# Mutating a nanobody against a cyanobacterial DUF4351 protein

The target, a DUF4351 domain-containing protein from Cyanobacteriota: MSDFQLPEFLTFEEVAEVDKALLTAQDKFLARVALYSLRVLKQIAEVENLPVGAVTDQQIAEWIAEDATLRQVIGSDASFQNFFTQIVLSSLKQLQQISHDTGVMLDSLTIPQVVGWFEQDAKRRLEQGCL

The starting binder, a nanobody (VHH): ELQLVESGGGLVQAGGSLTVSCAASGRTLGILAMGWSRQAPGKERELVAGILTDGGTFYADTVKGRFTISRDNAKNTLYLQMNSLKPEDTAMYYCAAFVLEDSSPLRLYWGQGTQVTVSG

In silico complex, binder last:
């Protein structure tokens, strides 16, 4: 019986995919934020009956402020929540790049596709540094 | 055991410039993002600027175009260049760091702050 790490702001499927990825801790952080951001976009779009592209930064900020699971991880300090919100909003630009590079619409991106993109990007950076 | 120490605060005239810095020391592996918040007397702490490991930056609207965040990864030091300072920029400035410990929970570390006072 293993000890239990709670709370976590990602789902079990998201954590499992990131944890097995061949990524540095820093790239895993970026991947984690991208996966959280993607799920939040999809959840807001579903609840508000909007296309994913119509979800606003304000809707994302309000969703994050009310995310009880996230609050357990990062606490209730408003400045910390705002800082994390800005990291999430920055990650939306990366999701658009992933959508472009994979040829998959943002609302159809899957967890393996996002993590796979980070692995390919990390591999390219290492090969460029080695050469 | 990560420690964040701010420095460079002081008294400056309105319209002036000041750079504050934050030295990270101790076990600095796992720092993933850093930023600055500020708290004026009687007000809530507000986010000023942040920087991610990929170099991406973000700023509060109240400081855009006036403040520049940068990070020296080799020295684990964060900087905030503040230009065109206004009396409303007077605050205690706090350094923050997001740290990944044991792959799962993110932790936020704060420094003790450095006072910036803008007169005039």

The site was a largely helical, hydrophobic surface that included target F29, F80, F83, F84 and I87, along with polar residues such as Q26 and Q86 and a loop near the N-terminus. The nanobody met it with all three complementarity-determining regions (CDRs): L32 in CDR1, L52, T53 and F58 in CDR2, and F98, L100, L106 and L108 in CDR3. Its framework residues R45 and L47 also made contact. Numbering is sequential along each chain and follows no antibody scheme.

Every structure and every effect on binding described here came from computation, with nothing measured experimentally. Each design was made from, and compared with, the best one so far, called the baseline.

Design 1. L108I, in CDR3, ranked about level with the starting baseline and was not kept. Leucine had packed against target F80, and isoleucine did the same, although binder L106 lost its contact with target F9. The two side chains are equally large and similarly hydrophobic, so the position of the branch apparently mattered little.

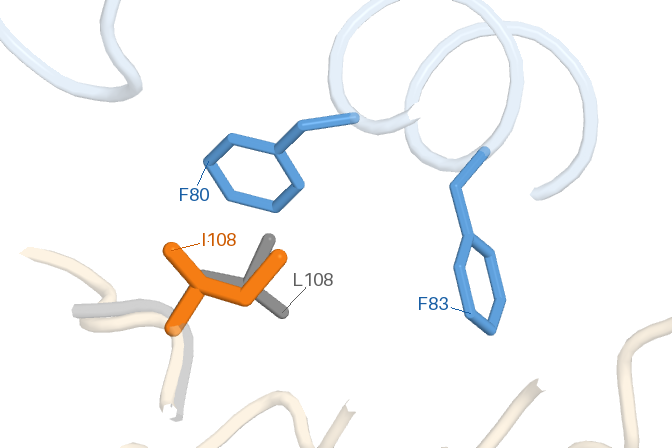
L108I beside target F80 and F83, with the old side chain in gray, the new one in orange and target residues in blue. These views use one predicted model apiece and draw its polar contacts as dashes; the text counts only contacts that most of the models share.

Design 2. The CDR1 mutation G35I ranked lower and was dropped. Glycine had only grazed target F83, and the isoleucine variant could not be placed reliably on the target. With no side chain, glycine may have left room that the target's ring needed, but there were no dependable new contacts to confirm this.

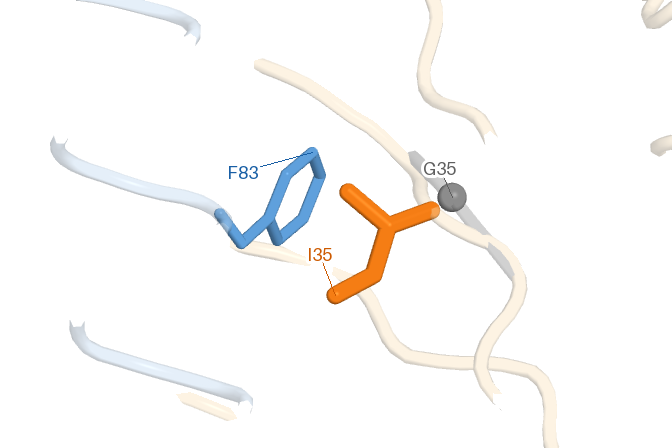
G35I near target F83, with the variant laid onto the earlier design's pose.

Design 3. L32W, also in CDR1, left the ranking essentially unchanged, and leucine stayed. It had rested against target Q26 and F29, whereas tryptophan lay against F29 and I87. Elsewhere, binder L100 gained target F29, and binder L106 traded target F9 for F84. The larger ring seemed to redistribute the packing without a net benefit.

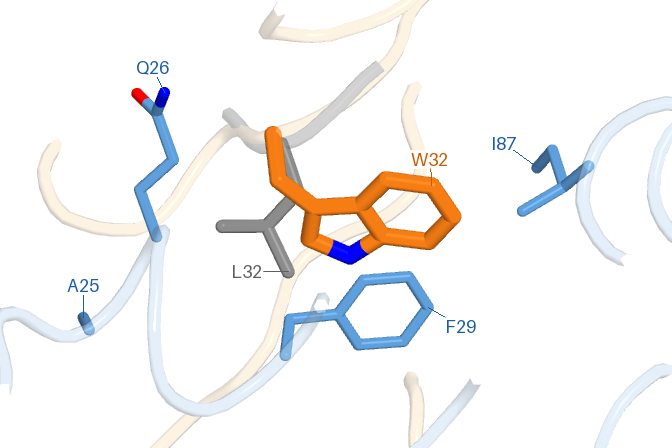
L32W with target A25, Q26, F29 and I87.

Design 4. With G50Y in CDR2, the nanobody underperformed the baseline in silico, so the mutation was discarded. Like binder G35, this glycine had been in marginal contact with target F83, and its replacement again gave no trustworthy binding geometry. A bulky tyrosine plausibly crowded the space around that phenylalanine.

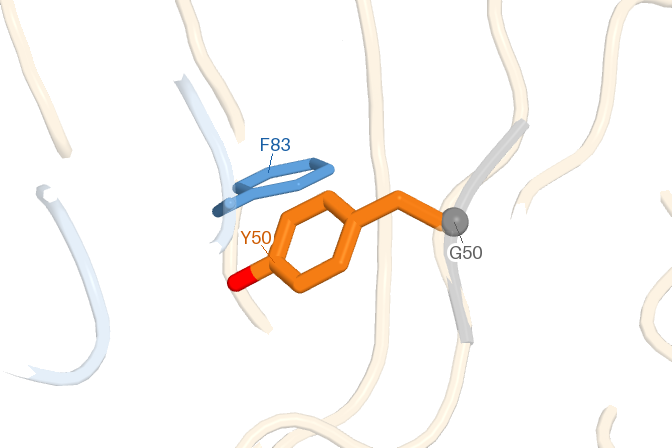
G50Y near target F83, with the variant laid onto the earlier design's pose.

Design 5. F58Q, in CDR2, ranked lower and was set aside. The phenylalanine had packed against target F83 and Q86, while the glutamine variant's position on the target was uncertain. Exchanging a flat aromatic face for a flexible polar amide probably removed useful hydrophobic cover from this helix.

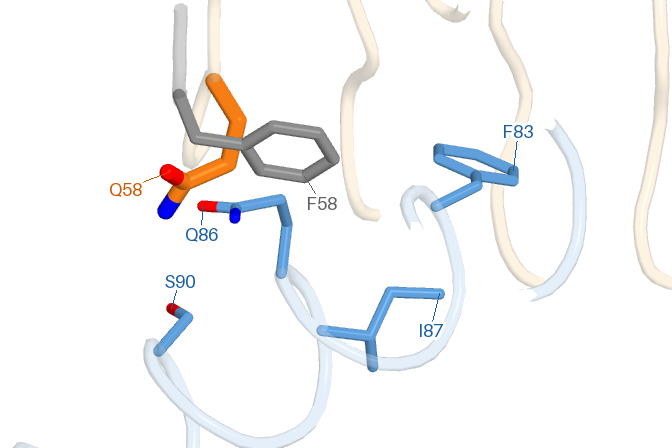
F58Q with target F83, Q86, I87 and S90.

Design 6. The CDR2 mutation T53G made no appreciable difference to the ranking and was not adopted. Threonine had leaned on target Q26, which glycine scarcely reached. Since the whole side chain could go at little cost, that contact appeared to contribute little.

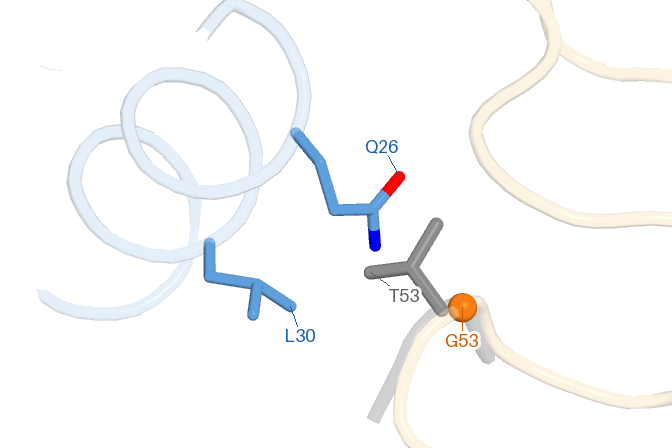
T53G with target Q26 and L30.

Design 7. S104N, in CDR3, ranked higher and became the baseline. Serine had merely brushed target Q5. Asparagine packed against target E8, F9, L10 and V15, and it hydrogen-bonded to E8 and to the backbone of F9 and L10. An amide can both donate and accept hydrogen bonds, which probably suited the exposed backbone of this loop. Binder A33 also gained target F83 and I87, and binder R45 gained target F80, while binder L32 and L106 lost target Q26 and F29, respectively.

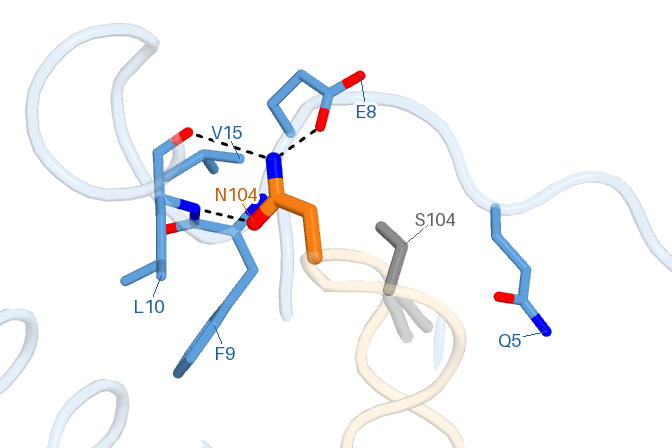
S104N with target Q5, E8, F9, L10 and V15.

Design 8. N104G ranked far lower than the new baseline, so asparagine was retained. Its hydrogen bonds and packing gave way to a glancing contact with target E8. The nanobody also shifted, and among other changes binder R45 lost its salt bridge to target D77. This suggested that asparagine had anchored the wider interface, although glycine's flexibility may have added to the loss.

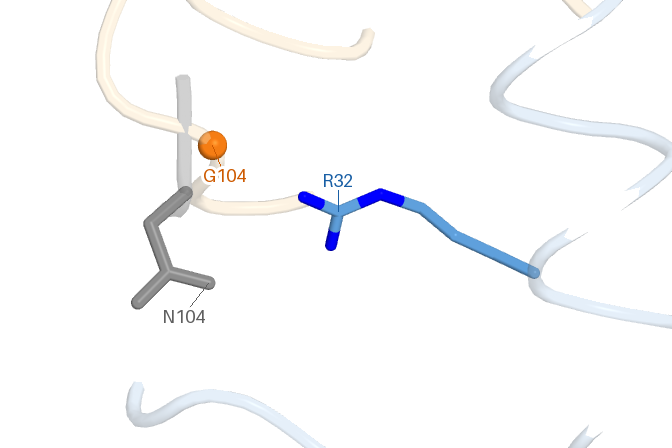
N104G with target R32, the old binder laid onto the new pose.

Design 9. The CDR3 mutation L100Y underperformed in silico and was rejected. Leucine had packed against target F9 and R32, but tyrosine found no stable partner. The nanobody moved, regaining contacts with target Q26 and F29 but losing others, including the salt bridge to target D77. The longer, more rigid side chain may not have fitted where leucine had sat.

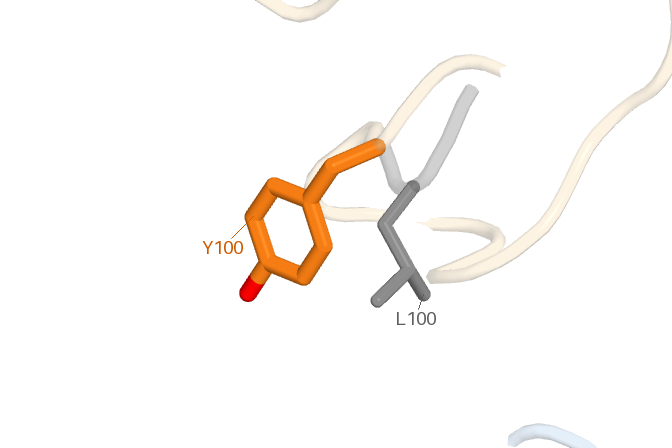
L100Y with the old binder laid onto the new pose and no target residue close enough to draw.

Design 10. L108W, in CDR3, ranked lower, leaving the baseline as it was. Leucine had contacted target I74 and F80. Tryptophan kept both, added target F83 and hydrogen-bonded to the I74 backbone. However, binder R45 lost target D77 and F80, and binder A33 lost target I87. Those losses may have outweighed the gains here and at binder L106 and W110. Given that isoleucine had been tolerated earlier, bulk was the likely difficulty.

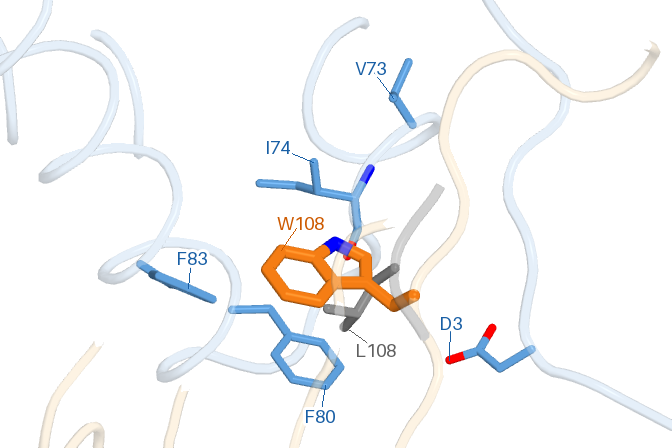
L108W with target D3, V73, I74, F80 and F83.

Design 11. E101Q removed a negative charge from CDR3 and ranked lower, so it was not kept. Neither side chain held a steady contact with the target, leaving no direct explanation. Elsewhere, binder L32 regained target Q26, while binder A33, R45 and N104 lost packing against target I87, F80 and E8, respectively. The effect may therefore have been indirect.

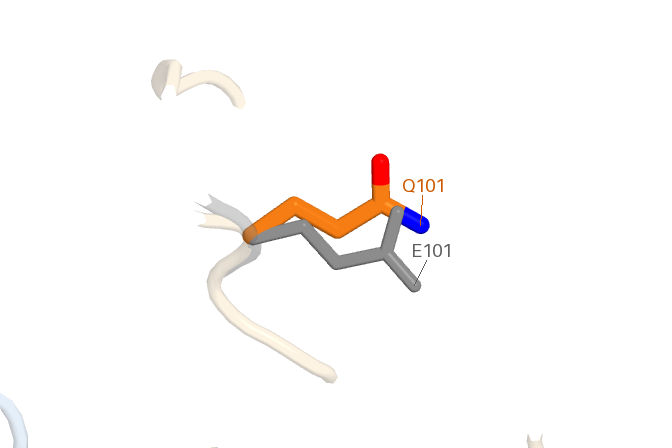
E101Q with the old binder laid onto the new pose and no target residue close enough to draw.

Design 12. F98I, in CDR3, underperformed the baseline in silico and was dropped. Phenylalanine had spanned target I74, F80, F83, F84 and I87, whereas isoleucine reached only F80 and F83. Binder A33 and R45 lost contacts as well. Hydrophobic character alone seemed insufficient here, probably because it took a broad ring to cover this cluster.

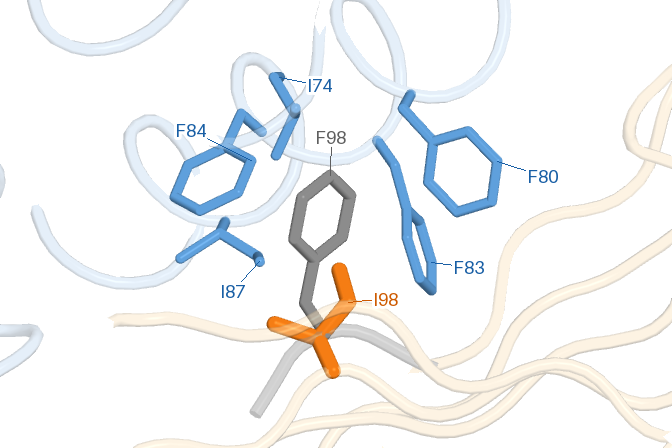
F98I with target I74, F80, F83, F84 and I87.

Design 13. Reversing a CDR3 charge with E101R gave a lower rank, and glutamate stayed. Arginine, like glutamate, made no lasting target contact. Packing changed elsewhere: binder F98 lost target I74 and binder L100 lost target R32, for example, while binder L106 regained target F29. Together with E101Q, this suggested that the negative charge helped through loop shape or longer-range electrostatics, though the contacts did not establish either.

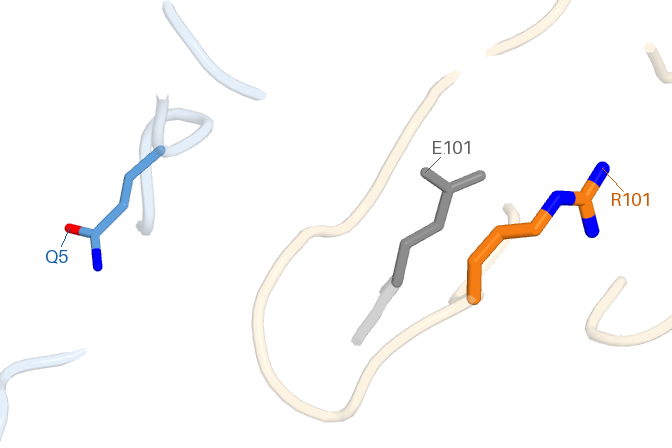
E101R with target Q5.

Design 14. P105L, in CDR3, outperformed the baseline in silico by a wide margin and was carried forward alongside S104N. Proline had made no consistent contact, but leucine packed against target L6 and E8, while binder N104 gave up its own packing against E8. Leucine probably extended the hold on the target's N-terminal loop by burying nonpolar surface. Removing proline's backbone constraint may also have helped.

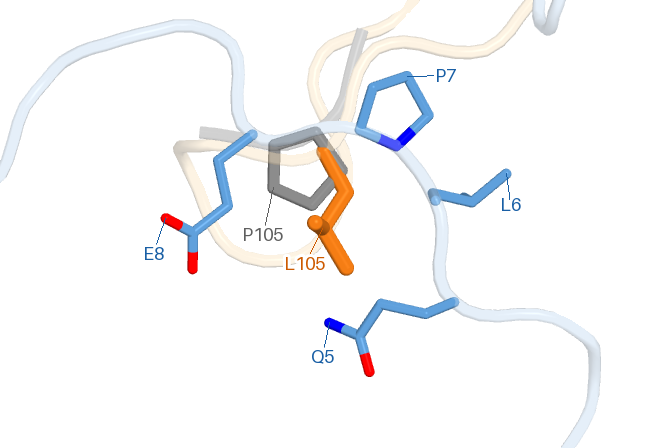
P105L with target Q5, L6, P7 and E8.

Design 15. L100Y, tried again on this new baseline, ranked far lower and was discarded. Leucine had been lying against target F9, F29 and R32. Tyrosine instead touched target A25 and hydrogen-bonded to R32. The nanobody shifted, forming backbone hydrogen bonds with target F4 and L6 but losing contacts with target V33, I87 and D77. On both baselines tyrosine changed the pose, consistent with a poor fit that new hydrogen bonds could not offset.

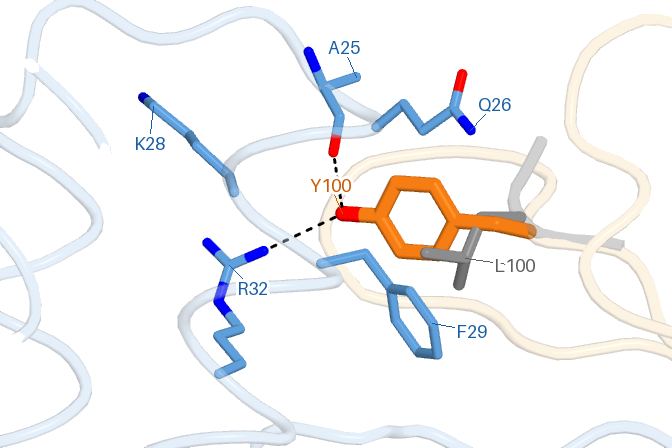
L100Y with target A25, Q26, K28, F29 and R32, the old binder laid onto the new pose.

Design 16. The CDR3 mutation N104V underperformed heavily in silico and was rejected. Asparagine had hydrogen-bonded to the backbone of target F9 and L10 and packed against both, as well as V15. In a shifted pose, valine lay against target Q5 and P7 and paired its backbone with that of target L6. Since serine, glycine and valine all ranked below asparagine, its combination of reach and polarity probably held CDR3 at this stretch of the loop.

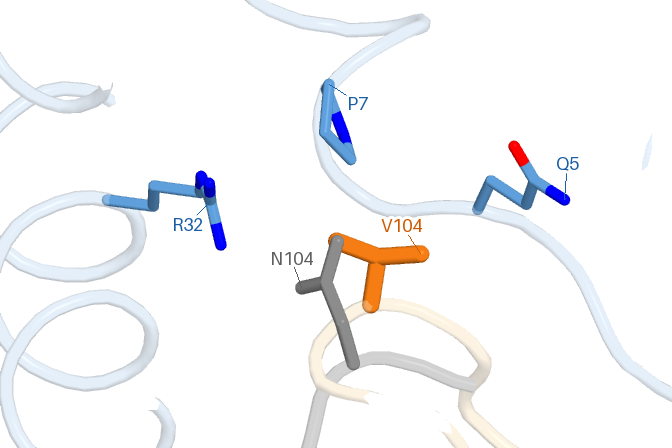
N104V with target Q5, P7 and R32, the old binder laid onto the new pose.

Design 17. T53Q, in CDR2, roughly tied with the baseline and was not retained. Glutamine preserved threonine's packing against target Q26 and added a backbone hydrogen bond to it. As with T53G, the position seemed tolerant, perhaps because the new bond only replaced one with water.

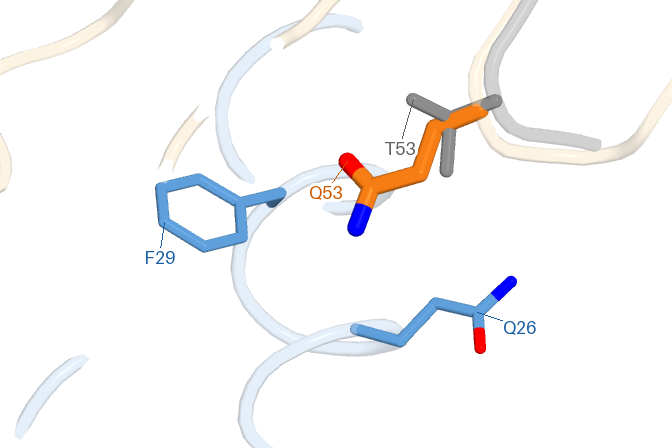
T53Q with target Q26 and F29.

The best overall was design 14, carrying S104N and P105L. It ranked far higher than the starting nanobody, and its interface was predicted with confidence.

Its sequence: ELQLVESGGGLVQAGGSLTVSCAASGRTLGILAMGWSRQAPGKERELVAGILTDGGTFYADTVKGRFTISRDNAKNTLYLQMNSLKPEDTAMYYCAAFVLEDSNLLRLYWGQGTQVTVSG

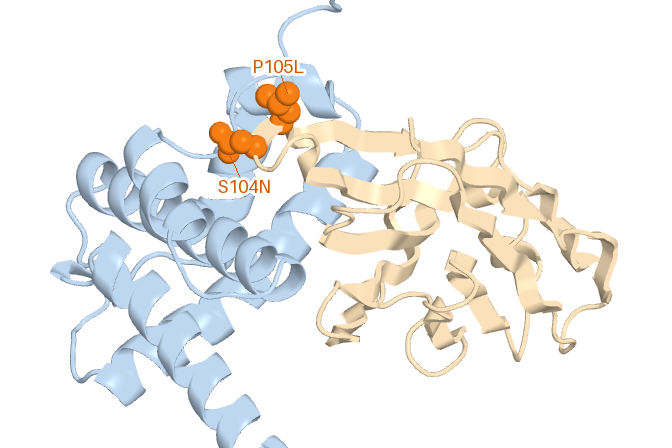
The whole final complex, with the target in pale blue, the binder in pale orange and the side chains that differ from the start as orange spheres.

The predictions favored a binder that covered the target's hydrophobic helices while also holding its N-terminal loop. On the helices, they favored aromatic rings at binder positions 58 and 98, both against target F83, with F98 also reaching target I74, F84 and I87. They preferred leucine to tyrosine at binder position 100, against target F9, F29 and R32, and a medium aliphatic side chain at 108, against target F80. At the loop, they favored asparagine at binder position 104, bonding to the backbone of target F9 and L10, followed by leucine at 105, against target L6 and E8. Glutamate was preferred at binder position 101 despite its lack of a steady contact, whereas positions 32 and 53 tolerated the mutations tried.

The same predictions argued against bulky replacements for binder G35 and G50, large aromatics at 100 or 108, and removal of the rings at 58 or 98. Several lower-ranked designs also lost the salt bridge between binder R45 and target D77. Extra contacts at a single residue were not enough, and the favored mutations were those that engaged the target's loop while leaving the packing on its helices largely intact.